Engineer: The target is a DNA-binding transcriptional regulator of the ArsR family.

Target sequence: MYARDNVSRATPSQEQPTPAQVEAAVNAFRMLSDGTRLRLMWLVSSGEQDVNTLATAVGAPRPSVSQHLAKLRLAGLVTTRRDGRRVLYRARDSHVRALIAEAVSHADHEISGRPRHD

Starting minibinder sequence: DEEEEAEELAVKAYALFTELLNEEDDDEERDKLKDEAFKLYKELKENFPESEELKQLEEFIKEYFGQ

Co-folded model of the target and the binder:
């Protein structure tokens, strides 16, 4: 059977999200409200990465990054795959990747829209 | 707050199991990581046996350390 999760379902404009959907979405935003976790999500949205590569990329100690990744996994934002002795992380699905892409795109647009900062 | 306590245990356990997988050269460090990871796993199982966090952690352990 094909996996169809709540994040893939289109919500009509008049239908509100369920309480469970609201809770899950709020939790996702709370996880993403950390700069390191946001950068981790951006990196794993581009492809599978192990913890050592991610730690180097974000400039943080591996144990700290491992805890961030665990939080992201429990929140349903990343999944893992075994590669020998390594754990490879990736964004859970296309909806999560789109969420990250839109967050960064919005931020970039906001910064580009203010060319004079005094 | 049972959900927050289960989550904290699971996060720490996942991190330690992940470090255990990455420790290639130091048998003593691997033993320490293993002991601590399983201690947290047992605490999660004992105190929050019906939690989603425990179910997900057990699936992880089975996949990466099972059999």
């Amino acid at each position: 059977m094909y996996a169809r999760d709540n994040v893939s379902r289109a919500t009509p404009s008049q239908e509100q999200p369920t309480p469970a959907q609201v809770e899950a979405a709020v939790n996702a935003f709370r996880m993403l409200s950390d700069g390191t976790r946001l950068r981790l999500m951006w990196l794993v949205s581009s492809g599978e990465q192990d913890v050592n590569t991610l730690a180097t990329a974000v400039g943080a100690p591996r144990p700290s990054v491992s805890q961030h990744l665990a939080k992201l996994r429990l929140a349903g934002l990343v999944t893992t795959r075994r590669d020998g002795r390594r754990v490879l992380y990736r964004a859970r699905d296309s909806h999560v990747r789109a969420l990250i892409a839109e967050a960064v795109s919005h931020a970039d647009h906001e910064i580009s829209g203010r060319p004079r900062h005094d | 707050d049972e959900e927050e306590e289960a989550e904290e245990l699971a996060v720490k356990a996942y991190a330690l199991f992940t470090e255990l997988l990455n420790e290639e050269d130091d048998d003593e460090e691997r033993d320490k990581l293993k002991d601590e990871a399983f201690k947290l796993y047992k605490e999660l199982k004992e105190n929050f046996p019906e939690s989603e966090e425990l179910k997900q952690l057990e699936e992880f352990i089975k996949e990466y350390f099972g059999q």

Analyst: Every structure here, like every gain, loss or neutral effect, is a computational estimate rather than a measurement.

Engineer: The first round is N22A, in the binder's first helix. Does the variant still hold onto the target as well as before?

Analyst: Yes, and it is predicted to hold even better. The asparagine only grazes target V51, N52 and R62, and alanine similarly grazes V51, R62 and R85. Elsewhere, binder L21 replaces F60 against target V87, and binder Y64 shifts a hydrogen bond from the backbone of target R82 to that of T80. The smaller, helix-friendly residue may let the binder settle differently. N22A enters the working design.

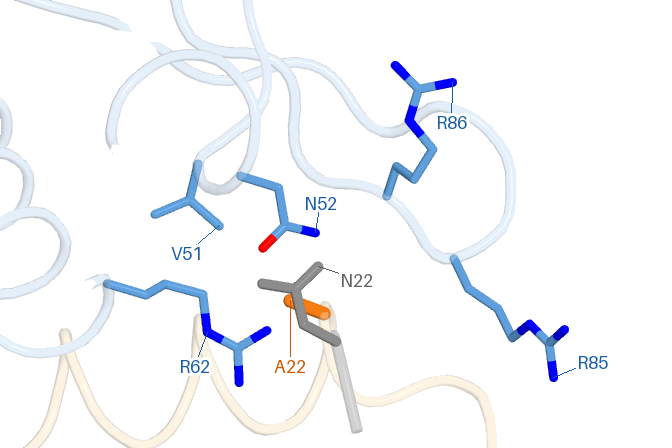
N22A near target V51, N52, R62, R85 and R86, with the old side chain gray, the new one orange and target residues blue. The close-ups each come from a single predicted structure, whose polar contacts are dashed; the description keeps to bonds found in a majority of the models.

Engineer: In which direction does Y14I, in the same helix, shift affinity?

Analyst: Neither direction; predicted affinity is about unchanged. Tyrosine lies against target A70 and R73 and hydrogen-bonds to R73, whereas isoleucine meets A70 and L74. Among other shifts, binder E63 gains a salt bridge to target R73, while binder E19 loses a hydrogen bond to target S66. The changes may cancel, and Y14 stays.

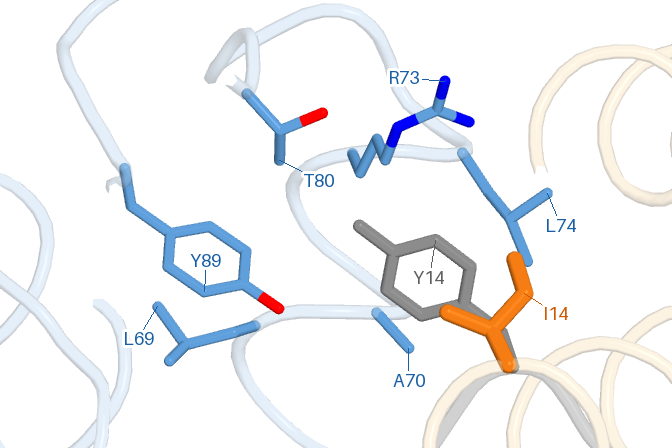
Y14I with target A70, R73, L74 and their neighbors.

Engineer: What would you expect E53Y, in the binder's third helix, to do to binding strength?

Analyst: Probably strengthen it. The glutamate has no lasting contact with the target, but the modelled tyrosine rests on target L74. An aromatic ring can cover an exposed leucine far better than a charged carboxylate can, which plausibly accounts for the gain. E53Y is carried forward.

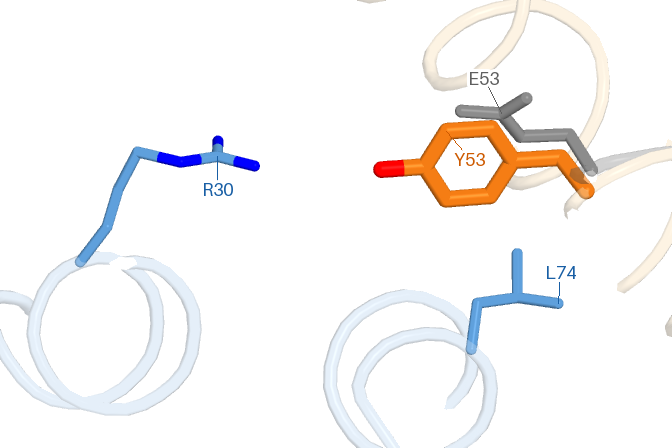
E53Y with target R30 and L74.

Engineer: What is the predicted binding consequence of E3N, near the start of the first helix?

Analyst: None. Neither glutamate nor asparagine engages the target steadily here, so removing the charge appears to cost little and offer little. The working design keeps E3.

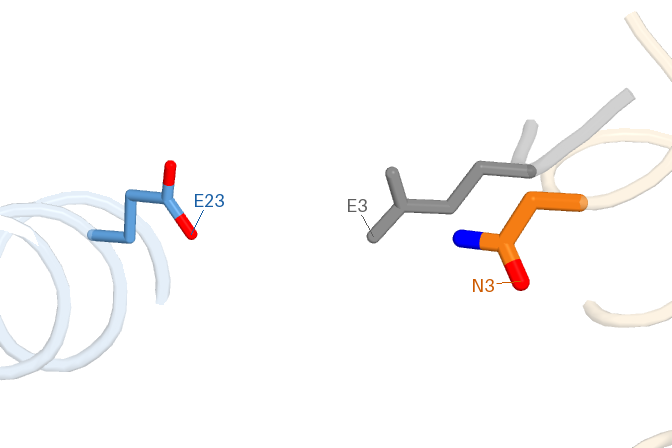
E3N with target E23.

Engineer: Does the binder hold on as well with E19Y, further along that helix?

Analyst: No, it is predicted to hold far less well. In the working design, E19 nestles against target R62 and S66, forming a salt bridge with the arginine and a hydrogen bond with the serine. Tyrosine is bulkier and lacks the charge for that bridge. The variant cannot be placed reliably on the target, so its contacts are unknown, and it is dropped.

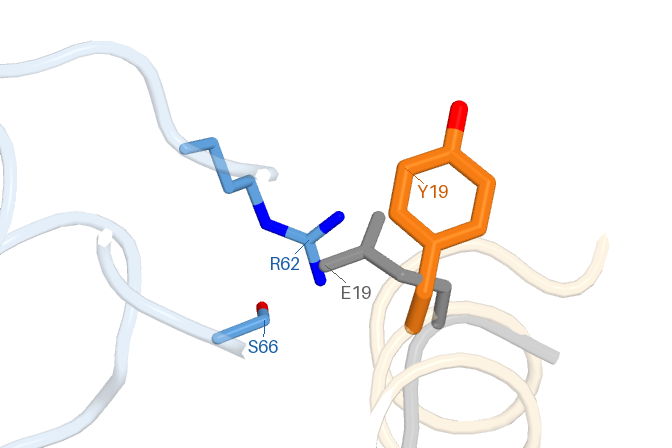
E19Y with target R62 and S66.

Engineer: Which way does affinity move with E19I instead?

Analyst: Downward; affinity likely drops a long way. Isoleucine does touch target P63 and S66, but a hydrocarbon side chain can supply neither the salt bridge to R62 nor the hydrogen bond to S66. Packing alone seems a poor replacement at this polar site. E19 stays.

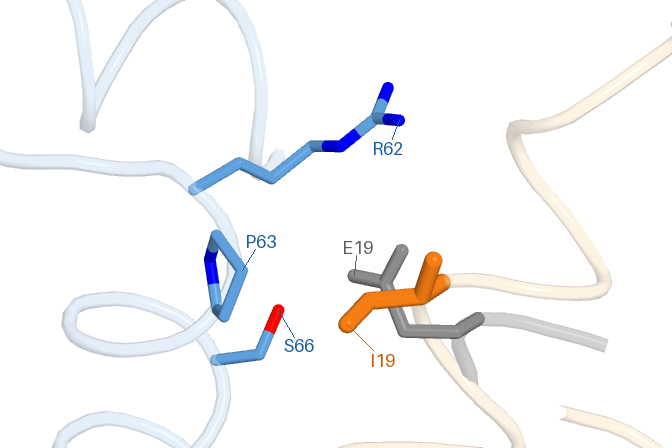
E19I with target R62, P63 and S66.

Engineer: What do you expect Y14L to do to binding, if anything?

Analyst: Probably strengthen it. In the current model, binder Y14 leans on target A70 and R73 without its earlier hydrogen bond. Leucine keeps both partners and adds target L74. Binder F60 also comes against target R73, although binder Y64 loses a hydrogen bond to the backbone of target R81. Leucine seems to suit the nonpolar patch formed by alanine, leucine and the arginine's carbon stem. Y14L joins the working design.

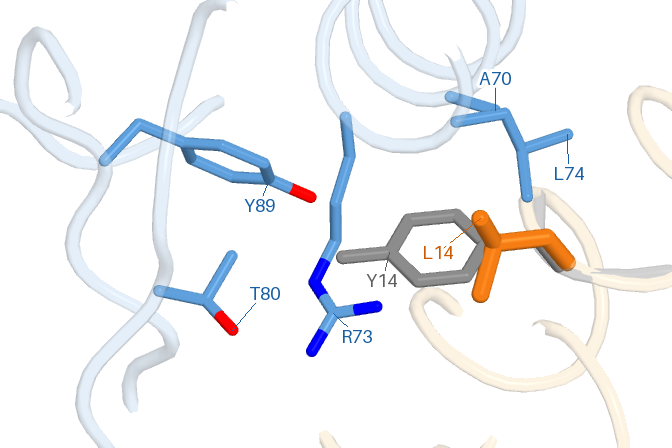
Y14L with target A70, R73, L74, T80 and Y89.

Engineer: Give me a verdict on the predicted effect of Q56N, in the third helix.

Analyst: None. Glutamine touches target L74 and hydrogen-bonds to its backbone. The shorter asparagine still touches L74 but bonds to target R73 instead. That looks like an even exchange, and the substitution is not kept.

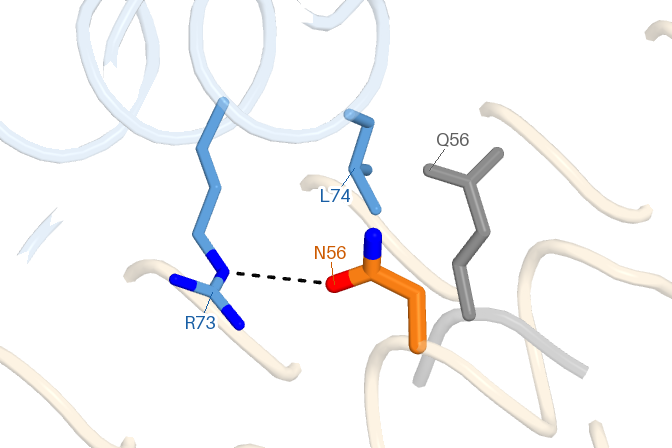
Q56N with target R73 and L74.

Engineer: Does the Q56L variant hold on as well as the working design?

Analyst: Yes, just as well in the prediction. Leucine preserves the contact with target L74 and gives up the backbone hydrogen bond. All three side chains reach L74 and fare alike, which suggests that this bond is dispensable. Binder Q56 remains.

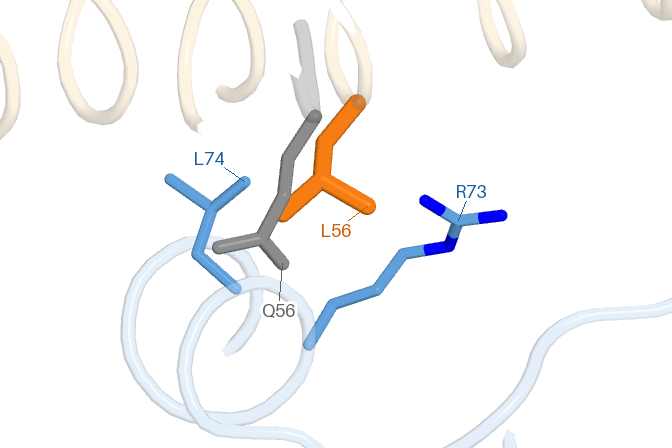
Q56L with target R73 and L74.

Engineer: Predict the direction in which L14I shifts affinity.

Analyst: Downward; affinity likely falls. Isoleucine retains target A70 and L74 but loses R73. It has the same atoms as leucine, yet branches closer to the backbone, so shape probably matters here beyond hydrophobicity. This fits its earlier tie with tyrosine: each misses a part of the patch that leucine spans. L14 stays.

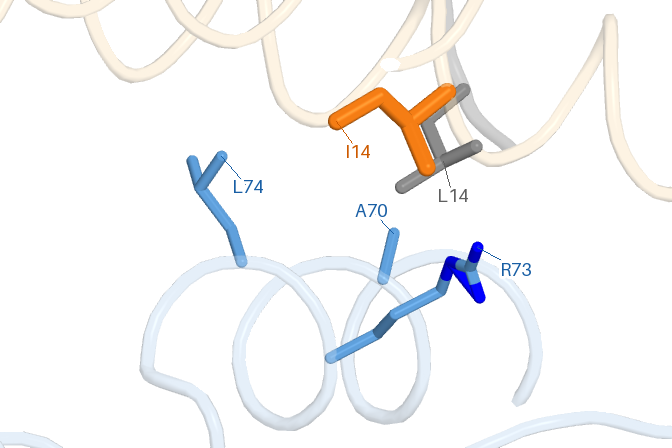
L14I with target A70, R73 and L74.

Engineer: What would you expect from D25V, in the loop after the binder's first helix?

Analyst: Probably stronger binding. Neither aspartate nor valine has a persistent partner on the target, so the contacts do not explain the gain. Removing a charge from a very acidic stretch might alter how the loop sits, but that is conjecture. D25V is carried forward.

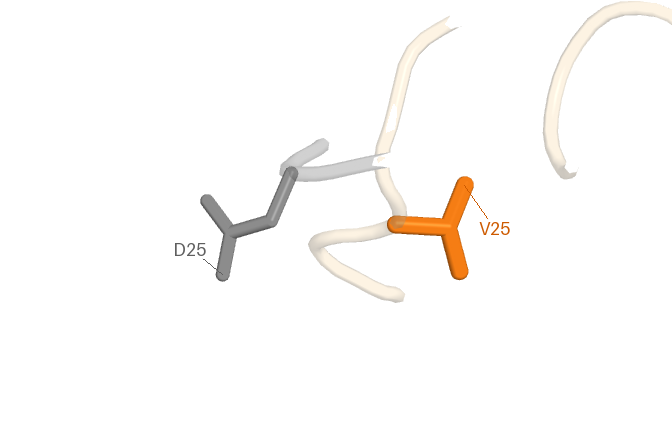
D25V, with no target residue near enough to draw.

Engineer: Sum up the predicted consequence of A37G, in the second helix.

Analyst: Decline. This position has no steady target contact before or after, but the interface rearranges. Binder T18 trades packing against target V87 for a hydrogen bond to Y89, binder L21 loses its backbone hydrogen bond to target R82, and binder Y64 reshuffles its contacts. Glycine tends to destabilize helices, so it may loosen the scaffold behind the binding face. A37 stays.

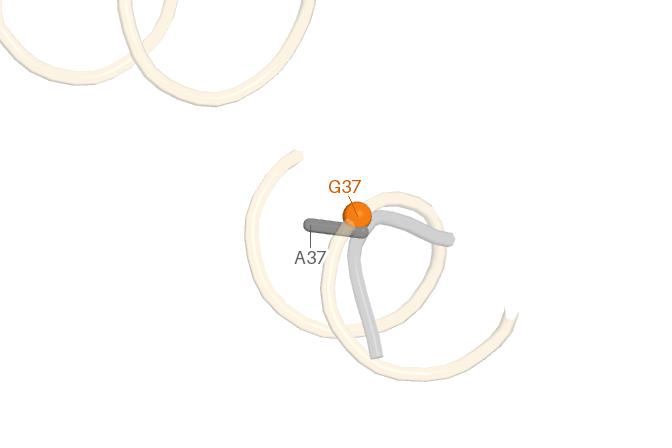
A37G, with no target residue within drawing range.

Engineer: With E28K, also in the second helix, does the binder hold on as well as before?

Analyst: Yes, it is expected to hold just as well. The charge reverses, but neither side chain settles against the target, which probably explains the indifference. The working design retains E28.

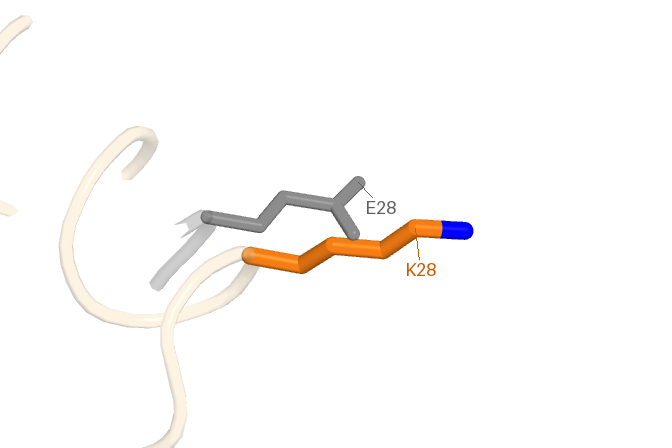
E28K, with no target residue close enough to show.

Engineer: Which way does K12R, in the first helix, move affinity?

Analyst: Neither way; affinity is likely unchanged. Lysine only brushes target Q67, and arginine does the same. The positive charge is conserved and the larger head group finds no new partner, so there is little to distinguish them. K12 stays.

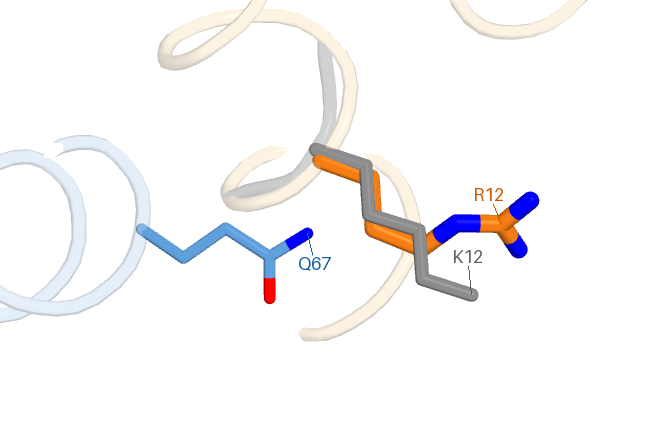
K12R with target Q67.

Engineer: What should I expect T18L, in that same helix, to do to binding?

Analyst: Probably strengthen it. Threonine contacts target V87, whereas leucine reaches A70 on a target helix and Y89 on a strand. Binder E19 gains packing against target S66, though binder V11 leaves target Q67 and binder L21 loses its backbone hydrogen bond to target R82. Leucine may fill the space between helix and strand better, and it also favors a helical backbone more than threonine does. T18L enters the working design.

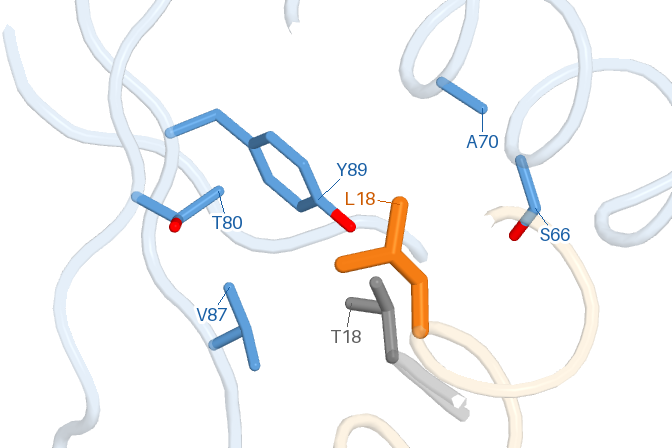
T18L with target S66, A70, T80, V87 and Y89.

Engineer: What is your prediction for E19K?

Analyst: Decline, and a large one. The salt bridge to target R62 disappears, along with the hydrogen bond and packing at S66, and lysine finds no stable partner. Binder A15 also loses target S66, and binder F60 loses target R73. Repulsion from R62 may contribute, but uncharged tyrosine and isoleucine fare badly too, so the likeliest common cause is the missing carboxylate. E19 is retained.

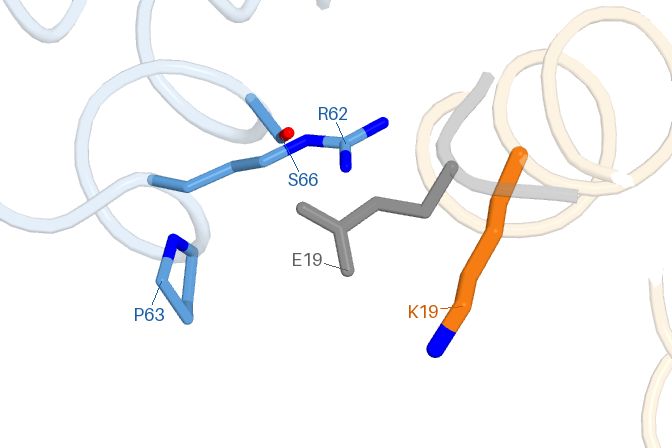
E19K with target R62, P63 and S66.

Engineer: Does the binder keep its hold with K34E, in the second helix?

Analyst: Yes, the computed hold is about the same. Neither residue makes a lasting target contact. A salt bridge between binder E23 and target R62 is lost without evident cost, which suggests that it matters less than the one from binder E19. K34E is left out.

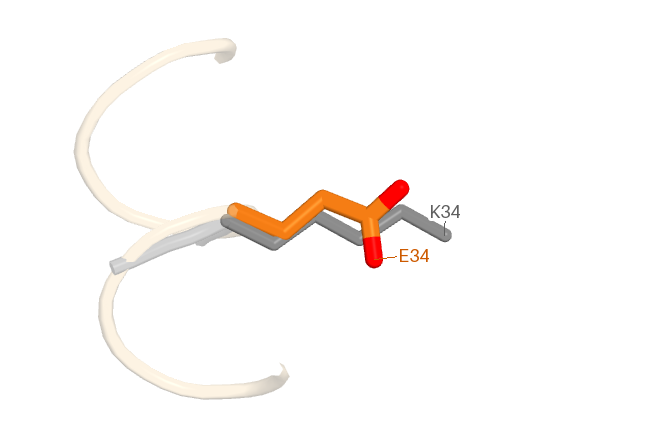
K34E, with no target residue near enough to appear.

Engineer: In which direction does V11E, in the first helix, shift affinity?

Analyst: Neither; predicted affinity stays level. Valine rests against target K71. Glutamate keeps that contact, adds a salt bridge to it and reaches target L74. Meanwhile binder L18 gains target L69, and binder A15 loses target S66. An exposed salt bridge competes with water, which may be why the additions bring no clear benefit. V11 stays.

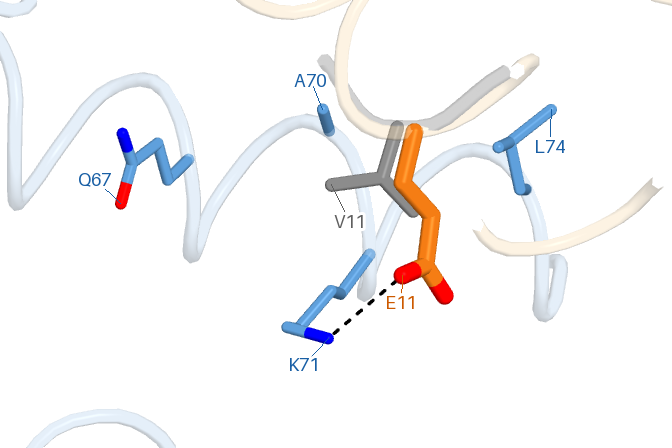
V11E with target Q67, A70, K71 and L74.

Engineer: What would you expect A22I to do to the strength of binding?

Analyst: Probably nothing. Binder A22 now skims target V51, N52, R85 and R86, while isoleucine makes fuller contact with V51 and R62. Binder E23 gains target R85 but loses its salt bridge to R62. A larger residue appears to fit, so small size alone is unlikely to explain alanine's earlier advantage over asparagine. A22 stays.

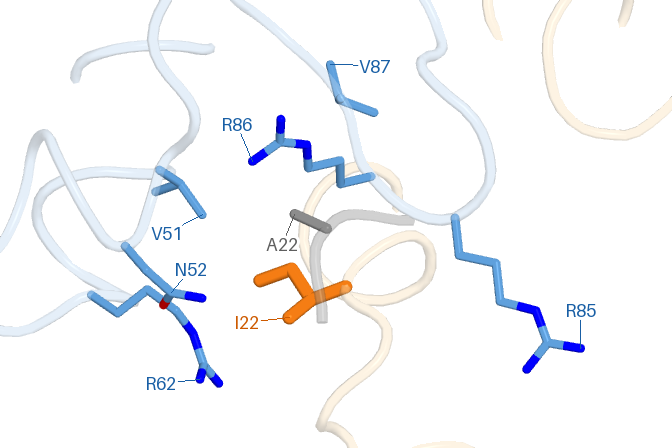
A22I with target V51, N52, R62, R85, R86 and V87.

Engineer: Which design is best overall?

Analyst: The one carrying N22A, E53Y, Y14L, D25V and T18L. It is predicted to bind far better than the starting design, and its interface is modelled with confidence.

Final sequence: DEEEEAEELAVKALALFLELLAEEVDDEERDKLKDEAFKLYKELKENFPESEYLKQLEEFIKEYFGQ

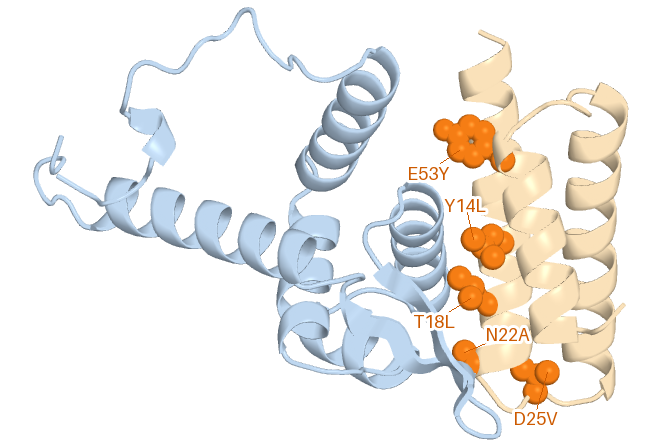
The final complex, with the target pale blue, the binder pale orange and side chains that differ from the start as orange spheres.

Engineer: What does this target want from a binder?

Analyst: The predictions favor a helix that combines a charged anchor with well-shaped nonpolar side chains. The anchor is binder E19, paired with target R62 and S66. Leucine at binder position 14 spans target A70, R73 and L74, and leucine at 18 links target A70 and Y89. Alongside them, binder A15 meets target S66 and Q67, and binder L21 covers target V87.

From the binder's third helix, F60 lies against target R73 and Y64 hydrogen-bonds with target T80 and R82, though no substitution tests either. The predictions also favor alanine or isoleucine at binder position 22, valine at 25 and tyrosine at 53, although none of these positions is a firm contact in the final model. Positions 11 and 56 tolerate both the polar and the nonpolar residues tried.

Above all, the predictions argue against replacing the binder's glutamate at 19. They also disfavor isoleucine or tyrosine in place of leucine at 14, and glycine at 37 in the supporting helix.